Researcher: How does a small protein grip a site where greasy helical side chains lie beside charged and polar groups? The target is a polyketide cyclase from Polyangiaceae: MPLLFTIEERFDASPEDVFRLATDIDAFGDWMPNFVRVEKLTGAVVGKGAMWRETRKMFGKESTELFEVTAAEPGRRLDLFVDGQKGTTGRGAYRFRYVFEPEGAGTLLKMEGEIAGMGWFMETLGRLFIGSFKKAVHGDLKAMKTHLERRRAS

The starting four-helix minibinder is: DEKKKPLVALFKEASDIDEDEAEELAEELLEAMDQGDYKKAAKILKEVVKDSDDEEEFYYFFSYIFSQ

Predicted starting complex, target first:
Amino acid sequence: MPLLFTIEERFDASPEDVFRLATDIDAFGDWMPNFVRVEKLTGAVVGKGAMWRETRKMFGKESTELFEVTAAEPGRRLDLFVDGQKGTTGRGAYRFRYVFEPEGAGTLLKMEGEIAGMGWFMETLGRLFIGSFKKAVHGDLKAMKTHLERRRAS
Amino acid sequence: DEKKKPLVALFKEASDIDEDEAEELAEELLEAMDQGDYKKAAKILKEVVKDSDDEEEFYYFFSYIFSQ
Repeated sequence: MPLLFTIEERFDASPEDVFRLATDIDAFGDWMPNFVRVEKLTGAVVGKGAMWRETRKMFGKESTELFEVTAAEPGRRLDLFVDGQKGTTGRGAYRFRYVFEPEGAGTLLKMEGEIAGMGWFMETLGRLFIGSFKKAVHGDLKAMKTHLERRRAS
Repeated sequence: DEKKKPLVALFKEASDIDEDEAEELAEELLEAMDQGDYKKAAKILKEVVKDSDDEEEFYYFFSYIFSQ
């Protein structure tokens, strides 16, 4: 039974600008919480098949995950996949599907998340505490929003 | 509280512990989560699945899922 969740965030920036920041791998360190490093595996272009390793610091320890773009429509859609077997977690399949909807001059970003293959115990535990996980993922979106709004004010 | 009963059931299903032990661990986990003490939370979960090859995976999964 996979973990399923949805998150929404409103940006005072165009869908194209939000998409660009979300896919500018070299700029991840400018806004991502707890960022350590990123290693591009397929170059700078973010489209279907793009891959990178992203390392963050959690509770004093580094955690590295392999990200793959499984679909991309600039300014409209971004689908990400993380194979947990190829990273620090050691298990699980993580899917994040982002839709960038125009909302006036800004953007309504909708994200659908799926976590599967963690086993019965961890999926049940995660379901009980899904709000905390959503809050962590939403924190990334809020950091992006703050960064984009700071650029506009400057 | 509303997470305690499901946690007790989960712990009893996942390990060979009785209701009183499962209740104690569930209460400790809920308190640790409320205080944001995720290291303590991970340690409690390791007690529940103490003979698993997955101990390190549980720690990293828990840290990844519940880092706030």

Modeller: It has to cover the nonpolar surface without stranding polar groups away from water. Every structure and outcome here is a model's prediction, plausible but never measured.

Researcher: The first trial pairs Y64I and I65M in the binder's fourth helix. What happens?

Modeller: Computed binding holds steady, so the start remains the running best. Ile64 loses the tyrosine's contact with the target's Tyr94 and only grazes Phe133, while Met65 keeps touching Phe133 and adds a backbone hydrogen bond. The changes may offset each other.

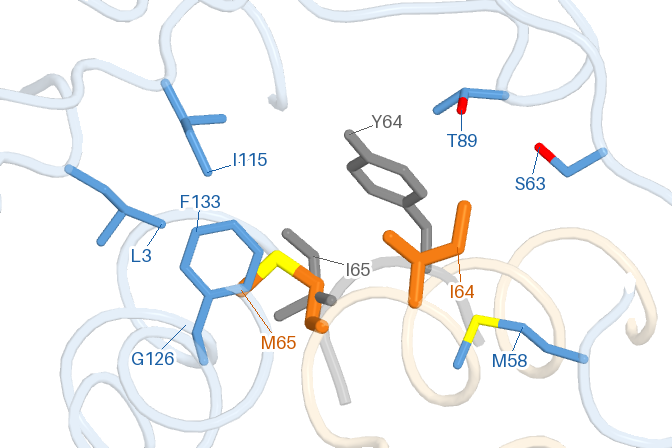
I65M and Y64I near the target's Met58, Thr89 and Phe133, with old side chains gray, new ones orange and target residues blue. Only one of the repeated predictions is pictured each time, with dashes for its possible hydrogen bonds; the text counts only contacts that most of the models share.

Researcher: What about L10R with I65L?

Modeller: That is a large predicted loss, with no reliable pose. Leu10, in the first helix, lies against the target's Trp120, Phe121, Thr124 and Leu125. Burying a charge there is probably costly, though I65L is not tested separately.

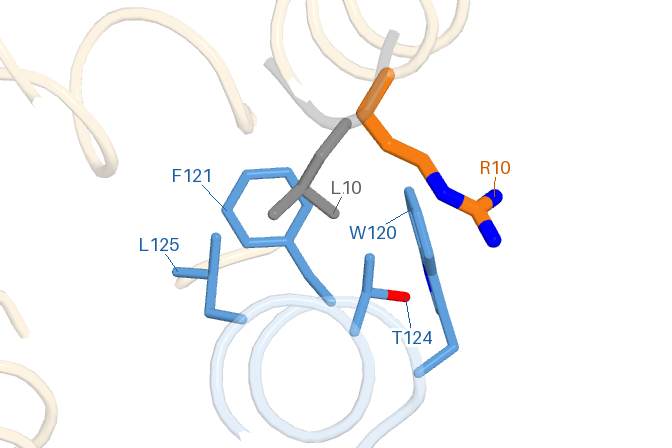
L10R beside the target's Trp120, Phe121, Thr124 and Leu125.

Researcher: And K3R, near the binder's amino terminus?

Modeller: It is predicted to be tolerated, without gain, and is not kept. Lysine and arginine both rest against the target's Phe129, presumably through their similar hydrocarbon stems.

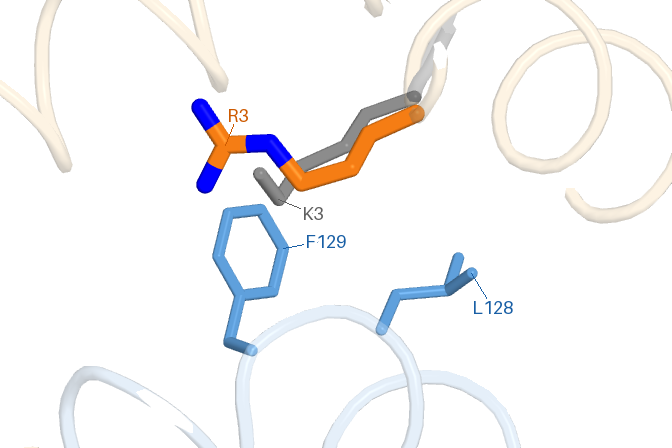
K3R beside the target's Leu128 and Phe129.

Researcher: Suppose F11A comes with D54L.

Modeller: Computed binding goes down sharply, and the model cannot place the binder with confidence. Ala11 lacks the ring that meets the target's Phe121, and Leu54 removes a negative charge near its Arg91. Either could matter.

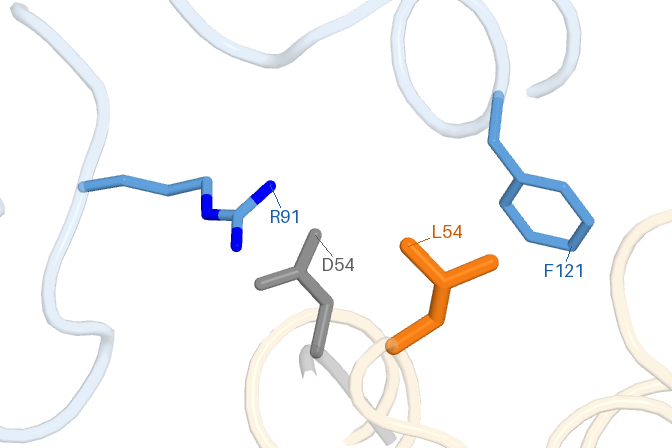
D54L with the target's Arg91 and Phe121.

Researcher: How do E57R and I65F fare in the fourth helix?

Modeller: Predicted binding is about level, so neither stays. Arg57 replaces a salt bridge to the target's Arg91 with neighboring like charges. Phe65 keeps the target's Phe133 and also reaches Leu3 and Gly126, which may compensate.

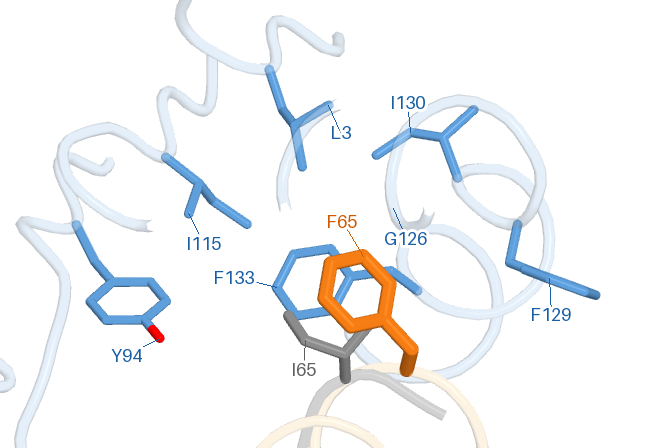
I65F among the target's Leu3, Gly126 and Phe133.

Researcher: Take L7M, F11Y, V49F and F61M together.

Modeller: The combination is computed to be very unfavorable, and no trustworthy pose emerges. The original residues all touch the target's nonpolar stretch from Met118 to Phe129. An added hydroxyl at 11 or extra bulk at 49 might disturb that fit, but no single cause is identifiable.

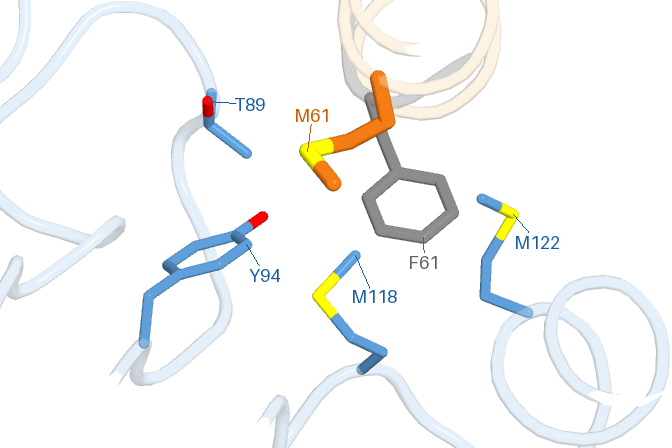
F61M near the target's Tyr94, Met118 and Met122.

Researcher: What do D54E and F58V do?

Modeller: They give a predicted gain and make the new running best. Asp54 only skims the target's Arg91, whereas the longer glutamate forms a salt bridge with it. Val58 retains the ring's contacts with the target's Phe121 and Met122. Extra reach is a plausible explanation, though the swaps are not separated.

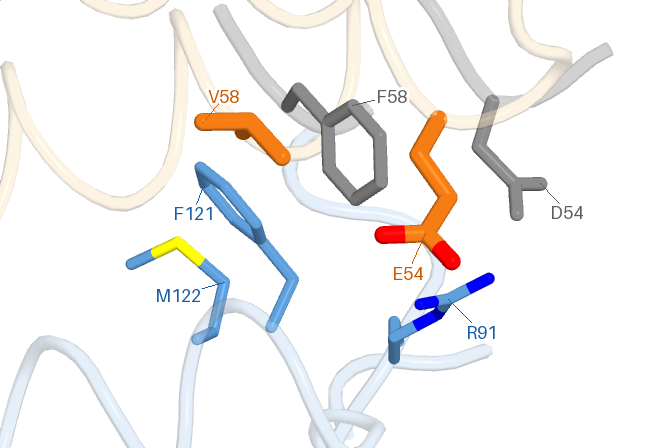
F58V and D54E with the target's Arg91, Phe121 and Met122.

Researcher: Now L10M, A14M, V49T and F66A?

Modeller: Computed binding goes up, and all are carried forward. Both methionines keep their predecessors' partners, including the target's Trp120 and Phe121, and Thr49, in the third helix, still touches Phe121. Ala66 meets the target's Phe59, whereas Phe66 lies against Ser132, Phe133 and Ala136. The binder's Glu54 now hydrogen-bonds to the backbone of the target's Trp120 and Phe121. Such helix starts have unpaired amides that suit a carboxylate, so the set may seat the binder better.

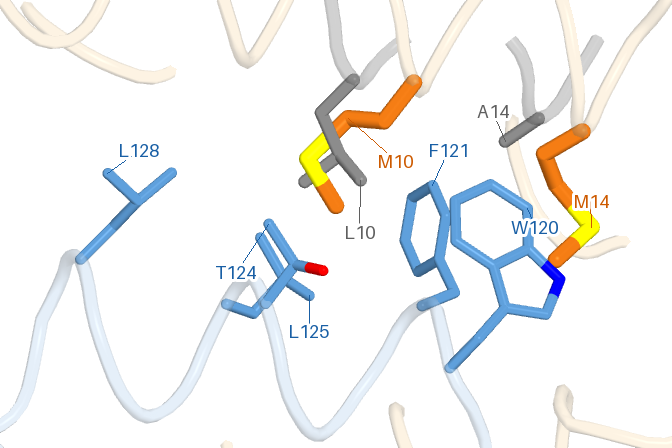
L10M and A14M beside the target's Trp120, Phe121, Thr124 and Leu125.

Researcher: What follows from L45A and E56M?

Modeller: The binder is much less likely to bind, by the model. Leu45, in the third helix, touches the target's Phe121 and Leu125, while alanine holds no lasting contact, and the binder's Phe11 also loses Phe121. Residue 56 just brushes the target's Thr88 and Thr89 either way, so the missing leucine seems the likelier cause.

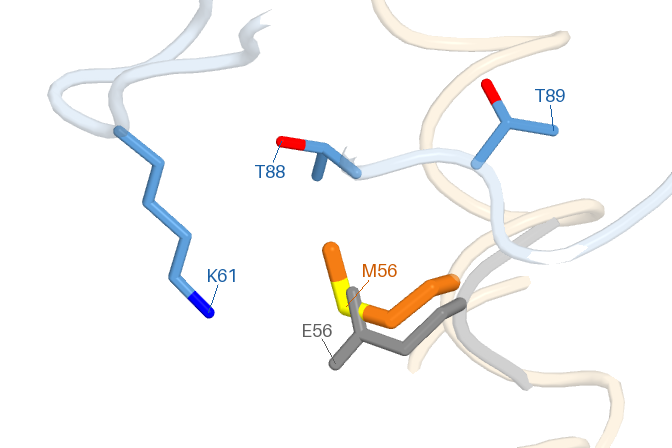
E56M near the target's Lys61, Thr88 and Thr89.

Researcher: And F61I with S67R?

Modeller: Together they are predicted to be severely damaging. Ile61 keeps the target's Met122 and Phe133 but loses Tyr94, Ile115 and Met118. Arg67 trades serine's contacts with the target's Asn34 and Met58 for Pro33, Ala136 and a salt bridge to Asp140. Meanwhile, at the other end of the fourth helix, Glu54 loses its bonds to the target's backbone, perhaps outweighing the new bridge.

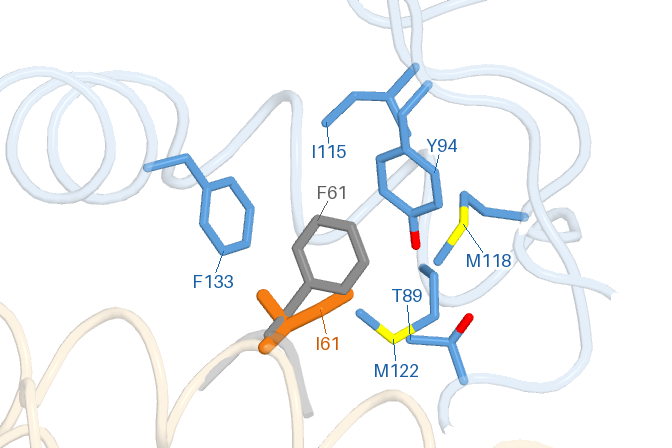
F61I among the target's Tyr94, Ile115, Met118, Met122 and Phe133.

Researcher: Consider K3T, M33L, L45K and F62Y.

Modeller: A large predicted loss results, with a different pose. Thr3 and Leu33 meet the target's Phe121 in place of Phe129, Lys45 goes the opposite way, and Tyr62 leaves Met122 and Leu125 for Met58 and Thr89. Polar groups at 45 and 62 may be incompatible with the original greasy contacts.

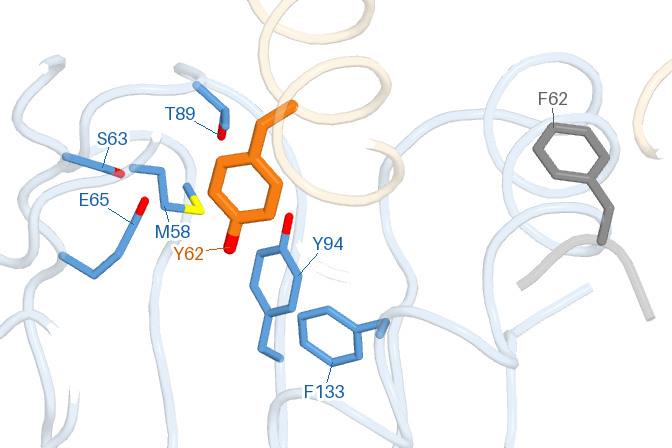
F62Y near the target's Met58 and Thr89, with the old binder laid onto the new pose.

Researcher: What about F61I alone?

Modeller: It is predicted to be advantageous and joins the running best. Ile61 touches the target's Tyr94, Met122 and Phe133, giving up Ile115 and Met118, and the binder's Tyr60 gains a hydrogen bond to the target's Glu65. The smaller side chain may let its neighbors settle. This points to S67R as the trouble in the earlier pair.

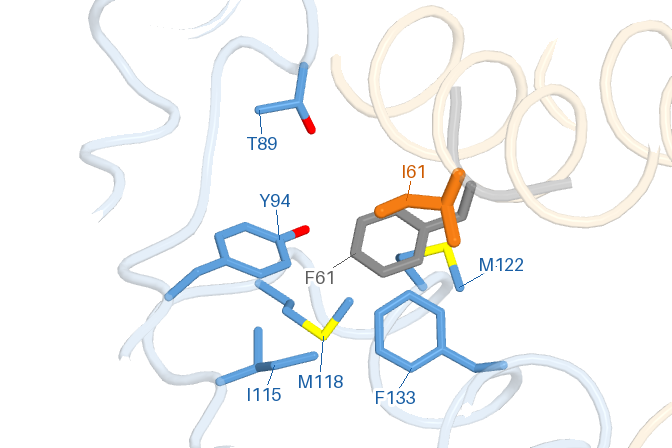
F61I with the target's Tyr94, Met118, Met122 and Phe133.

Researcher: And A42G, in the third helix?

Modeller: Computed binding goes down. Glycine loses alanine's light touch on the target's Phe59. So small a contact hardly explains the result, and glycine may also loosen the helix.

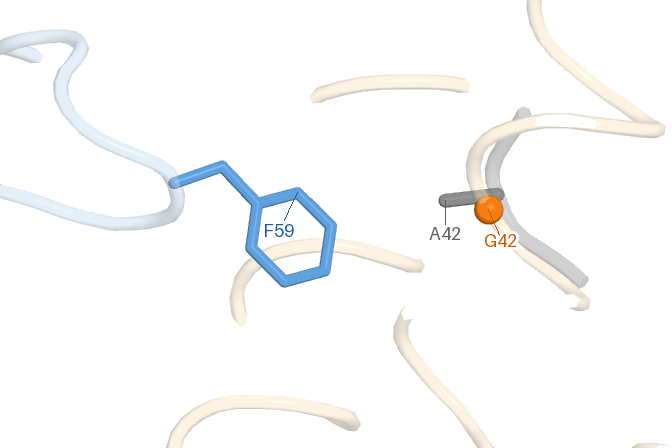
A42G beside the target's Phe59.

Researcher: How about P6I, T49V, Y60F and A66F?

Modeller: That set is computed to be strongly unfavorable. Ile6 and Val49 keep the same target partners, Leu128 and Phe121. Phe60 lacks the hydroxyl that bonds to the target's Glu65 and also loses Met58 and Ser63, while Phe66 leaves Phe59 for the region around Phe133. The missing bond and restored bulk are both suspects.

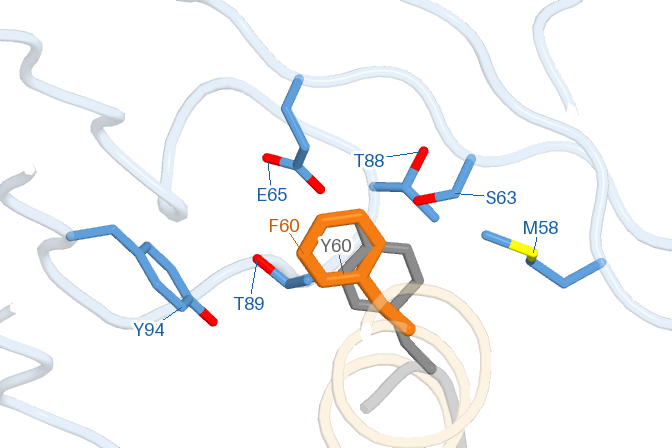
Y60F near the target's Met58, Ser63, Glu65 and Thr89.

Researcher: Suppose A42G is paired with Y64L.

Modeller: The predicted loss is large, compared with a plain one for A42G alone. Gly42 again lets go of the target's Phe59. Tyr64 now spans the target's Met58, Phe133, Ala136 and Val137 and hydrogen-bonds to Asp140, and leucine retains only Met58. The starting design lacks that bond, which may help explain why it tolerates isoleucine alongside I65M.

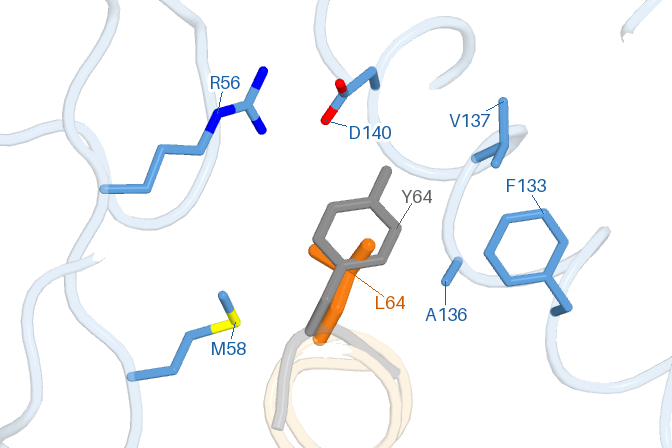
Y64L among the target's Met58, Phe133, Ala136, Val137 and Asp140.

Researcher: What do K39R and Q68N bring?

Modeller: The binder is more likely to bind, by the model, and both swaps stay. Arg39, in the third helix, lies against the target's Phe59 as lysine does. The terminal Asn68 keeps the target's Ala136 and adds hydrogen bonds to its backbone and to Asp140. The shorter amide may be better placed, although the binder's Glu56 loses a salt bridge to the target's Lys61.

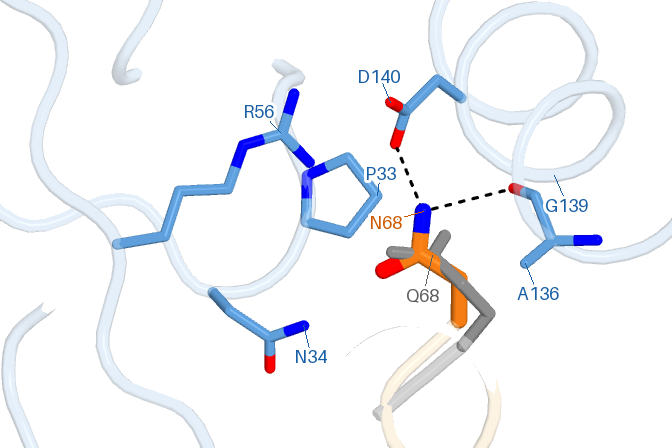
Q68N near the target's Ala136, Gly139 and Asp140.

Researcher: And E54N with I61L?

Modeller: Computed binding falls steeply, leaving no dependable pose. Glu54 bonds to the target's backbone from Trp120 to Met122, and the shorter, neutral asparagine probably caps that helix poorly. Leucine's different branching could also upset the fit against the target's Met122 and Phe133.

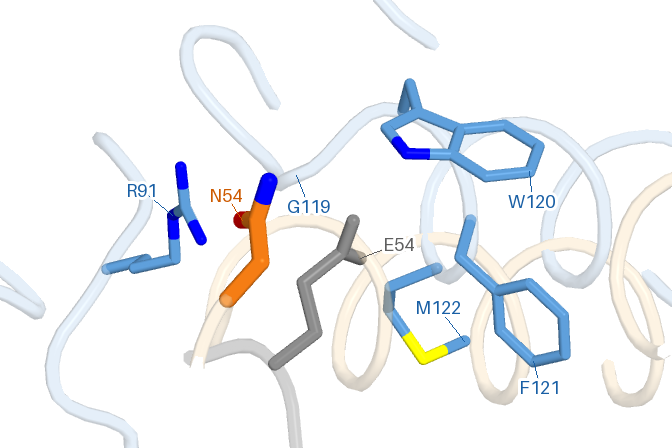
E54N near the target's Arg91 and Gly119 to Met122, with the variant laid onto the earlier design's pose.

Researcher: What of E54A, E57D, F62Y and Y64I?

Modeller: They are predicted to be very damaging, and the pose shifts. Ala54 cannot cap the target's helix. Asp57 forms a salt bridge with the target's Arg91 but loses Met118 and the bond to Gly119. Tyr62 leaves the target's Met122 and Leu125, and Ile64 keeps only Phe133. The blame cannot be divided.

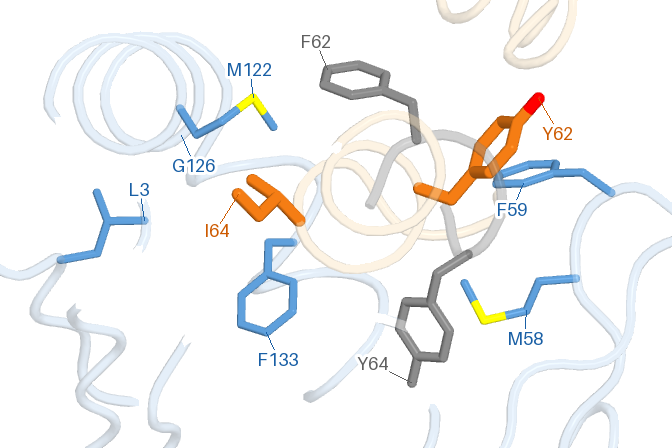
Y64I and F62Y near the target's Met58, Met122 and Phe133, with the old binder laid onto the new pose.

Researcher: Which design comes out best overall?

Modeller: The one carrying L10M, A14M, K39R, V49T, D54E, F58V, F61I, F66A and Q68N. Its predicted binding is far better than the start's, with a confidently modelled interface: DEKKKPLVAMFKEMSDIDEDEAEELAEELLEAMDQGDYRKAAKILKEVTKDSDEEEEVYYIFSYIASN

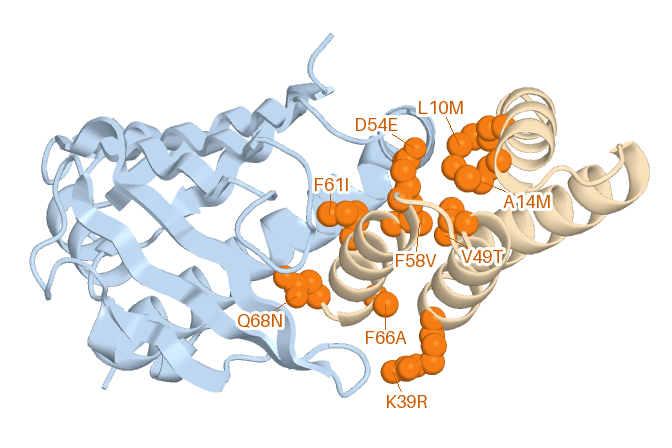
The final complex, with the target pale blue, the binder pale orange and side chains that differ from the start as orange spheres.

Researcher: So what does this target want from a binder?

Modeller: The predictions favor a nonpolar cradle for the target's Trp120 to Phe133, built from binder residues including Leu7, Met10, Phe11, Met14, Leu45 and Phe62. Compact side chains suit 58, 61 and 66, though only isoleucine at 61 is isolated as a gain. Positions 3 and 65 appear more forgiving.

They also favor well-placed polar anchors: Glu54 at the start of the target's Trp120 helix, Tyr60 against its Glu65, and Tyr64 and Asn68 against its Asp140. They disfavor glycine at 42, arginine at 67 despite its salt bridge, and combinations that remove those anchors, put charge at 10 or 45, shrink 11 or 45, or add a hydroxyl at 62.